Substitutions in a nanobody against nicotinate-nucleotide pyrophosphorylase

The target was an archaeal nicotinate-nucleotide pyrophosphorylase (carboxylating): MLTKELERFIEEDMGSLPYEIVRDINARAAIVAKEDGVLSGMAEALQVFRYFSVEARALREDGQEIHSGDIVLDAEGSAGGILMAERLALNFLGRMSGIATLTAQCMKKAGKVIIAGTRKTTPGFRKFEKKAIIAGGGDPHRYSLTDAVMVKDNHIALRGLENAVKNAKKAGFTRKVEVEVESAEDALLASELGADIVMFDNMTPAEIARCISAVRKRYPHVIIEASGGITPENLSEYAAAGVDVISMGALTRDARWLDFSLEVTVLTGRG

The starting nanobody, numbered sequentially along its chain, was: DVQLQASGGGSVQAGGSLRLSCVASQNGVFSNQAGWYRQVPGSQRERVALISYGYILYAGSVEGRFTISRDNAKNSIYLQMNNLKPEDSAVYYCRARFRGQYWGQGTQVTVSS

Backbone model:
Amino acid sequence: MLTKELERFIEEDMGSLPYEIVRDINARAAIVAKEDGVLSGMAEALQVFRYFSVEARALREDGQEIHSGDIVLDAEGSAGGILMAERLALNFLGRMSGIATLTAQCMKKAGKVIIAGTRKTTPGFRKFEKKAIIAGGGDPHRYSLTDAVMVKDNHIALRGLENAVKNAKKAGFTRKVEVEVESAEDALLASELGADIVMFDNMTPAEIARCISAVRKRYPHVIIEASGGITPENLSEYAAAGVDVISMGALTRDARWLDFSLEVTVLTGRG
Amino acid sequence: DVQLQASGGGSVQAGGSLRLSCVASQNGVFSNQAGWYRQVPGSQRERVALISYGYILYAGSVEGRFTISRDNAKNSIYLQMNNLKPEDSAVYYCRARFRGQYWGQGTQVTVSS
Repeated sequence: MLTKELERFIEEDMGSLPYEIVRDINARAAIVAKEDGVLSGMAEALQVFRYFSVEARALREDGQEIHSGDIVLDAEGSAGGILMAERLALNFLGRMSGIATLTAQCMKKAGKVIIAGTRKTTPGFRKFEKKAIIAGGGDPHRYSLTDAVMVKDNHIALRGLENAVKNAKKAGFTRKVEVEVESAEDALLASELGADIVMFDNMTPAEIARCISAVRKRYPHVIIEASGGITPENLSEYAAAGVDVISMGALTRDARWLDFSLEVTVLTGRG
Repeated sequence: DVQLQASGGGSVQAGGSLRLSCVASQNGVFSNQAGWYRQVPGSQRERVALISYGYILYAGSVEGRFTISRDNAKNSIYLQMNNLKPEDSAVYYCRARFRGQYWGQGTQVTVSS
């Protein structure tokens, strides 16, 4: 995380002046996982403690499975510094580990199918939410509009499929072209015209399954993606349809924060 | 069935450069998520760089010095490593995720002071 990004988050949390609840007393702190999951946000939490001149050490790595009762971070420094770092550090860990944990759970249900994020992210927090998806074993998907050229239904309606794909290839000749389709015929045509990814939007698993075999037979290198209305509860059916990727806004929209606590022990004054 | 072949490692003095290459045995293997990892004996494998859909992520320790790239026509990914430091010494592994997970055998990078 860039220093200016860190400072913006710290300014939000601290306001104008820090409260001094405890004198400059040496203390030790531990961050404890309160539930099972997958860790994310450790790099960010360490930066928060370092900003306040608190020595901190990761006892678990980002992407690692963690269990209730695990100590994930150990810190030593001024009690004031630890308390100033506490909320923001826990917020990074809680939010990012929540997303990583949901992603890992979806990945287990999906088998060999990749679970991917979307651009449906918290404004200003996309970088961290994408990192959390990666920590959970998922795919970040595109970060911005410029990372891949997407041909959507409105482009097809205005220009026809052939012209829309040809224009996307010209505009994004160094980038991947993803085409949103609603039929096997359009999937095959998009593939023939050079689409890298064919995305079935808001279709049933049965509809997708009927389309996939034709595309794979003729265009085995084309990535087949399903999106729209896919949840942790129904994703297994989409995976069974034989897609390569399932993209889910739910990973960021619906992820519960993972619970962590910070436990402080005052050191007895000889330093 | 899918095989990844990493190459381009070697010995170099601190401040030098190396370019790693990884070639897949089949088309499309690098079309989704690909990356470079490194491992020092006795440590866990560390992600160095990741590329997916044009999204790129670097480890903080290599950001600004290393560049990942992908050439789908050659079924290859690369890691350009500039301003190398002794702490960059490791075995470097390429990885691909496309209808499964695949690892290269690794290529040794040694940076001397």

All structures and binding outcomes described here were computed, with none measured by experiment.

The first round made Gly28Asn in the binder's CDR1, and predicted affinity was higher. Glycine had only grazed target His221, whereas asparagine lay against it and hydrogen-bonded to the target backbone at Asp196 and His221. Those bonds probably outweighed the ones lost by binder Asn27 and Gln33. Asn28 entered the parent sequence.

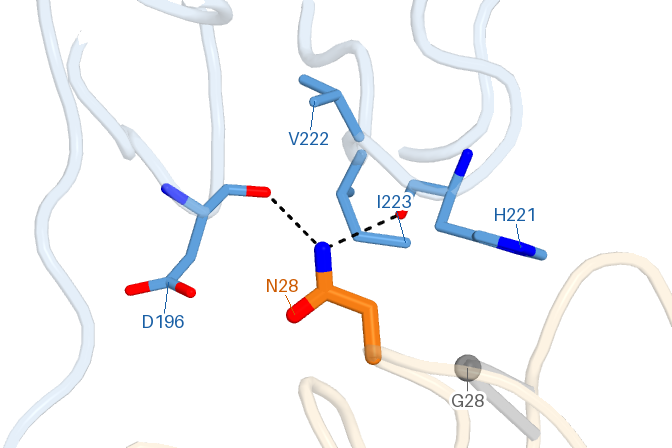
Gly28Asn near target Asp196 and His221, with the old residue gray, the new one orange and the target blue. Only one of the repeated predictions is pictured each time, with dashes for its possible hydrogen bonds; a bond that most other predictions lack is treated as absent in the text.

Round two combined Ser31Phe, Asn32Phe, Gln33Asn and Arg97Phe, and the design was predicted to bind better. Positions 31 and 97 traded hydrogen bonds for packing: Phe31 reached target Ile197 and Ile223, and Phe97 covered target Met107, Lys112 and Ile114. Phe32 extended its position's reach from target Ile114 to Asp139, Ile223 and Val245, while Asn33 bonded to the target backbone at Gly137 instead of Gly138. Burial of hydrophobic surface was the likely benefit, though no single substitution could be credited. All four were kept.

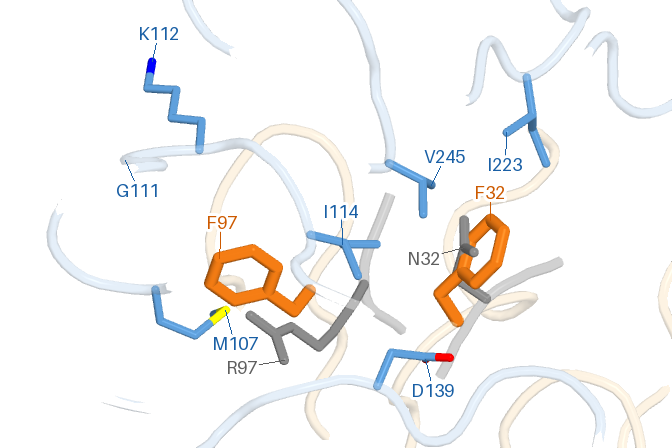
Asn32Phe and Arg97Phe with target Met107, Ile114, Ile223 and Val245.

With Phe98Tyr and Gly100Asp in CDR3, predicted affinity was lower. Tyr98 lost the phenylalanine's close fit against target Ile223 and Asp244. Asp100 made a salt bridge to target Lys112 in place of glycine's main-chain hydrogen bond, apparently too little compensation. The parent sequence stood.

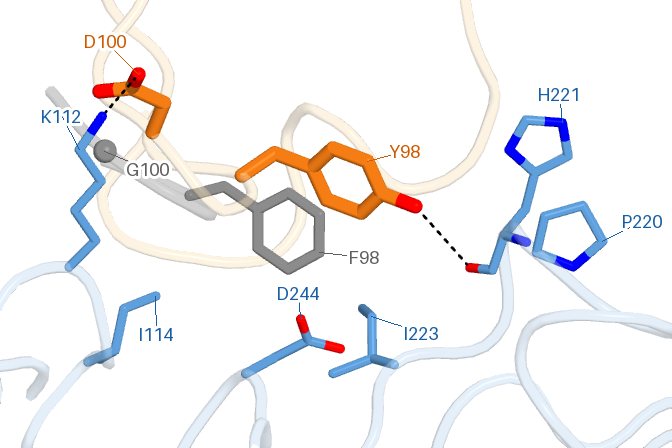
Phe98Tyr and Gly100Asp with target Lys112, Ile223 and Asp244.

Ala34Thr and Tyr53Arg made the nanobody more likely to bind, by the model. In CDR2, Tyr53 had hydrogen-bonded to target His141 and Glu178; arginine instead lay along target Asp139, Pro140 and His141, pairing its charge with the aspartate. Position 34 made no lasting target contact before or after, although an indirect contribution remained possible. Both were carried forward.

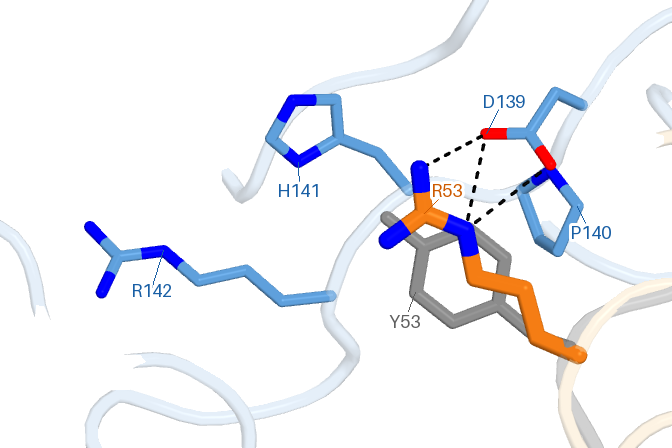
Tyr53Arg near target Asp139, Pro140 and His141, with the old binder superposed on the new pose.

Next came Ser52Gly, Arg53Gly and Tyr55Val, and predicted affinity was higher. The glycines gave up a hydrogen bond and the salt bridge to target Asp139. Val55 retained the tyrosine's contacts with target Lys130, Pro140 and Tyr143, and exchanged Ile134 for Lys131. Binder Asn33 meanwhile gained contacts with target Ile134, Gly138 and Asp139, so a slimmer CDR2 may have let CDR1 settle closer. All three joined the parent sequence.

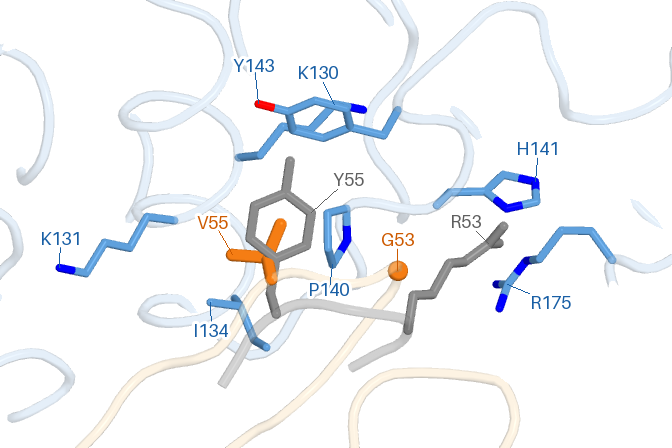
Tyr55Val and Arg53Gly with target Lys130, Lys131, Pro140 and Tyr143.

The variant carrying Val55Tyr, Leu57Met and Phe97Tyr was predicted to bind far worse. Of valine's target partners, Tyr55 kept only Pro140, and Met57 lost target Ala135. Tyr97 bonded to the backbone of target Lys112 but left Met107 and Val113. The binder shifted, and its Asn33 lost hydrogen bonds to target Ile134 and Gly137, suggesting that the new side chains fitted the old pose poorly. None was retained.

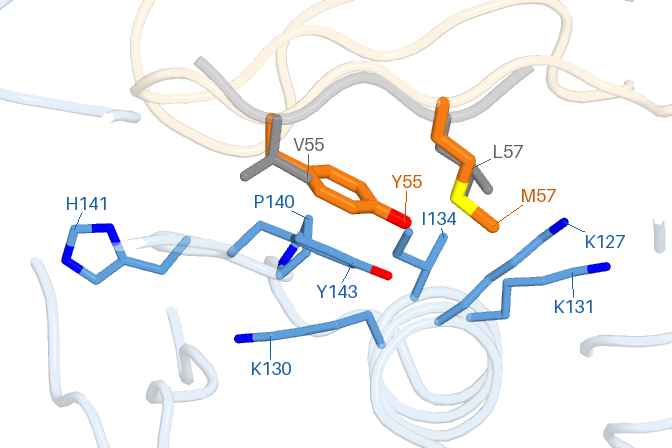
Val55Tyr and Leu57Met near target Lys131, Ile134 and Pro140, with the old binder superposed on the new pose.

Round seven tried Phe31Asn, Ile51Met, Gly53Asp and Leu57Val, giving lower predicted affinity. Asn31 lost the ring's packing against target Lys176, Ile197 and Ile223. Asp53 bonded to the backbone of target Arg142 but brought its negative charge beside target Asp147. Either could have been costly. Position 51 remained peripheral, and Val57 fell short of target Ala135. The set was dropped.

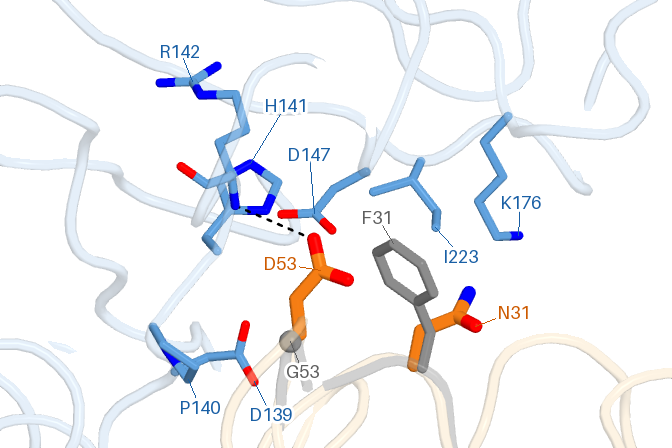
Gly53Asp and Phe31Asn with target Arg142, Asp147, Lys176 and Ile223.

Phe32Tyr, Gly53Arg, Ile56Thr and Leu57Phe together left the design less likely to bind, by the model. Contacts at binder positions 32 and 56 hardly changed. Arg53 recovered its salt bridge to target Asp139, but Phe57 exchanged target Lys131 and Ala135 for Asp62, and binder Asn33 lost its hold on target Ile134. Added bulk in CDR2 was a plausible cause, and the parent sequence was retained.

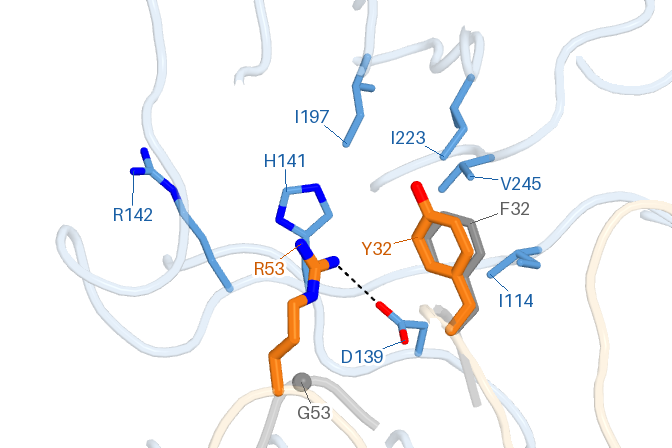
Phe32Tyr and Gly53Arg with target Ile114, Asp139, His141 and Ile223.

After Phe31Ile and Asn33Gln, predicted affinity was about the same. Ile31 lost target Ile197 but still rested against Lys176 and Ile223, and Gln33 preserved the bonds to the target backbone except at Gly137. Conserving a hydrophobe and an amide seemed sufficient, but neither substitution was adopted.

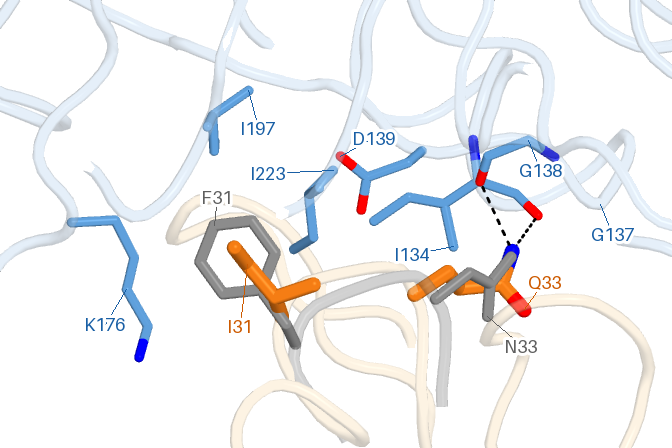
Asn33Gln and Phe31Ile with target Ile134, Gly138, Lys176 and Ile223.

Round ten introduced Asn28Ser, Phe31Gly, Ile56Asp and Leu57Trp, and predicted affinity was much lower. Ser28 lacked asparagine's hydrogen bonds to target Lys176 and His221, and Gly31 had no side chain to replace the ring's packing. Asp56 found no stable partner, while Trp57 kept only target Ile134. Binder Asn33 also lost bonds, so the damage was probably spread over several sites. The variant was discarded.

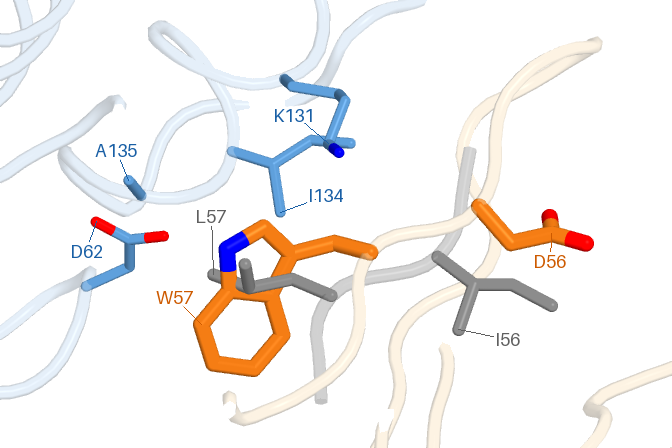
Leu57Trp and Ile56Asp with target Asp62, Lys131, Ile134 and Ala135.

With Gly53Tyr alone, the nanobody was predicted to bind worse. Where glycine had made little contact, tyrosine pressed against target His141, Asp147 and Ala148 and bonded to the backbone of the latter two, while binder Leu57 lost target Lys131. These contacts did not readily explain the result; glycine's small size or backbone freedom may have mattered more. Gly53 stayed.

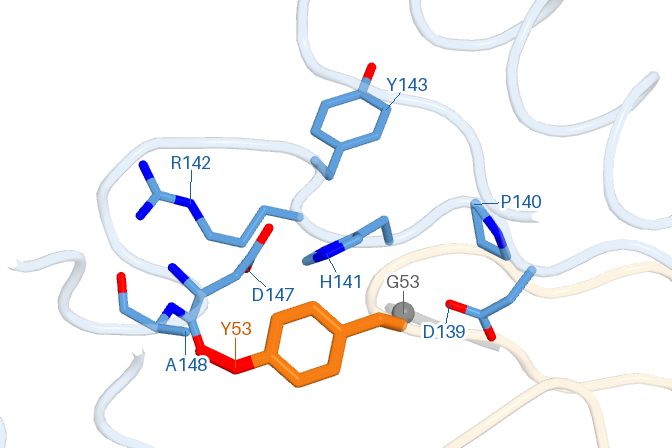
Gly53Tyr with target His141, Asp147 and Ala148.

The combination of Phe31Asn, Gly52Phe, Phe97Gly and Phe98Trp was far less likely to bind, by the model. No reliable pose emerged, so new contacts could not be assigned. Removing the rings that had covered target Ile197 and Met107 may have contributed, as may the added bulk at binder positions 52 and 98. The parent sequence was unchanged.

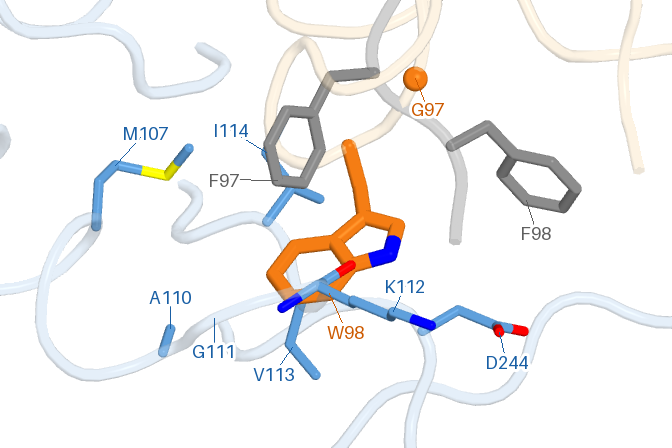
Phe98Trp and Phe97Gly near target Met107, Ile114 and Asp244, with the variant superposed on the earlier design's pose.

Leu50Met, Ile51Phe, Phe97Ala and Phe98Val gave much lower predicted affinity. Met50 and Val98 kept their predecessors' target partners, and position 51 stayed marginal. Ala97, however, held only target Ile114, losing Met107, Lys112 and Val113, and binder Asn33 lost bonds to target Ile134 and Gly138. The missing ring at 97 was a likely contributor, though it was not tested alone. None was carried forward.

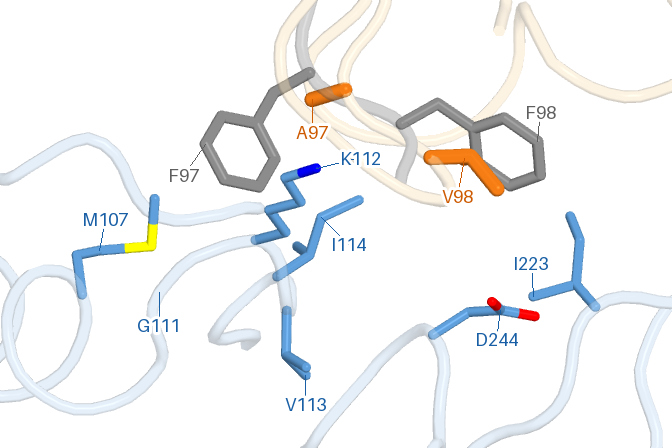
Phe97Ala and Phe98Val with target Met107, Ile114, Ile223 and Asp244.

Leu57Val by itself left predicted affinity essentially unchanged. Valine kept target Lys131 and Ile134 but lost Ala135, and binder Val55 picked up target Ile134, perhaps offsetting contacts lost elsewhere. This suggested that the other substitutions accounted for the decline in round seven. Leu57 remained.

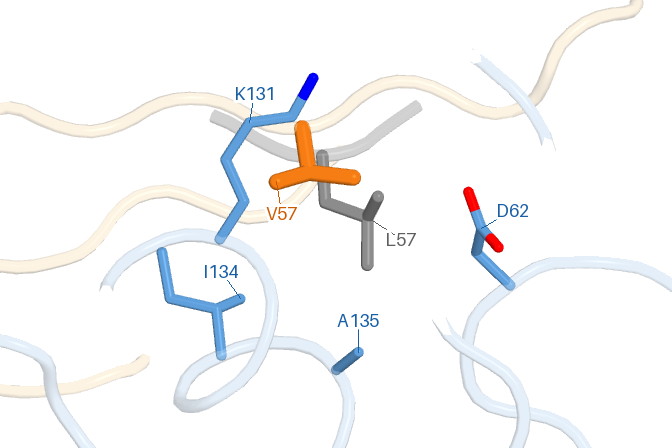
Leu57Val with target Lys131, Ile134 and Ala135.

The best design was the parent sequence from round five, predicted to bind far better than the start. It carried Gly28Asn, Ser31Phe, Asn32Phe, Gln33Asn, Ala34Thr, Ser52Gly, Tyr53Gly, Tyr55Val and Arg97Phe.

Its sequence was: DVQLQASGGGSVQAGGSLRLSCVASQNNVFFFNTGWYRQVPGSQRERVALIGGGVILYAGSVEGRFTISRDNAKNSIYLQMNNLKPEDSAVYYCRAFFRGQYWGQGTQVTVSS

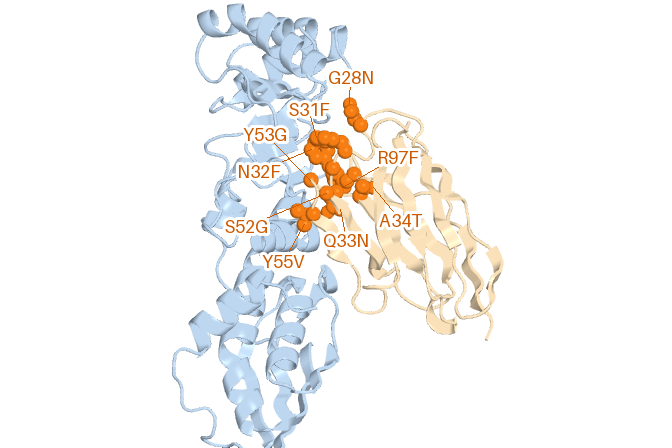
The final complex, with the target pale blue, the binder pale orange and side chains that differ from the start as orange spheres.

The predictions favored hydrophobic side chains at binder positions 31, 32, 97 and 98, covering target Met107, Ile114, Ile197, Ile223 and Val245. Phenylalanine served at each, with isoleucine apparently tolerated at 31. They also favored amides that bonded to the target backbone: Asn28 at target His221, and asparagine or glutamine at 33 against target Ile134 and Gly138. Binder Arg99, never varied, supplied a salt bridge to target Asp244. CDR2 fared best with glycines at 52 and 53, valine at 55, and leucine or valine at 57. The things to avoid, judged mostly from combined substitutions, were small or polar residues at 31, a shortened side chain at 97, renewed bulk in CDR2, and new salt bridges gained at the expense of packing and backbone hydrogen bonds.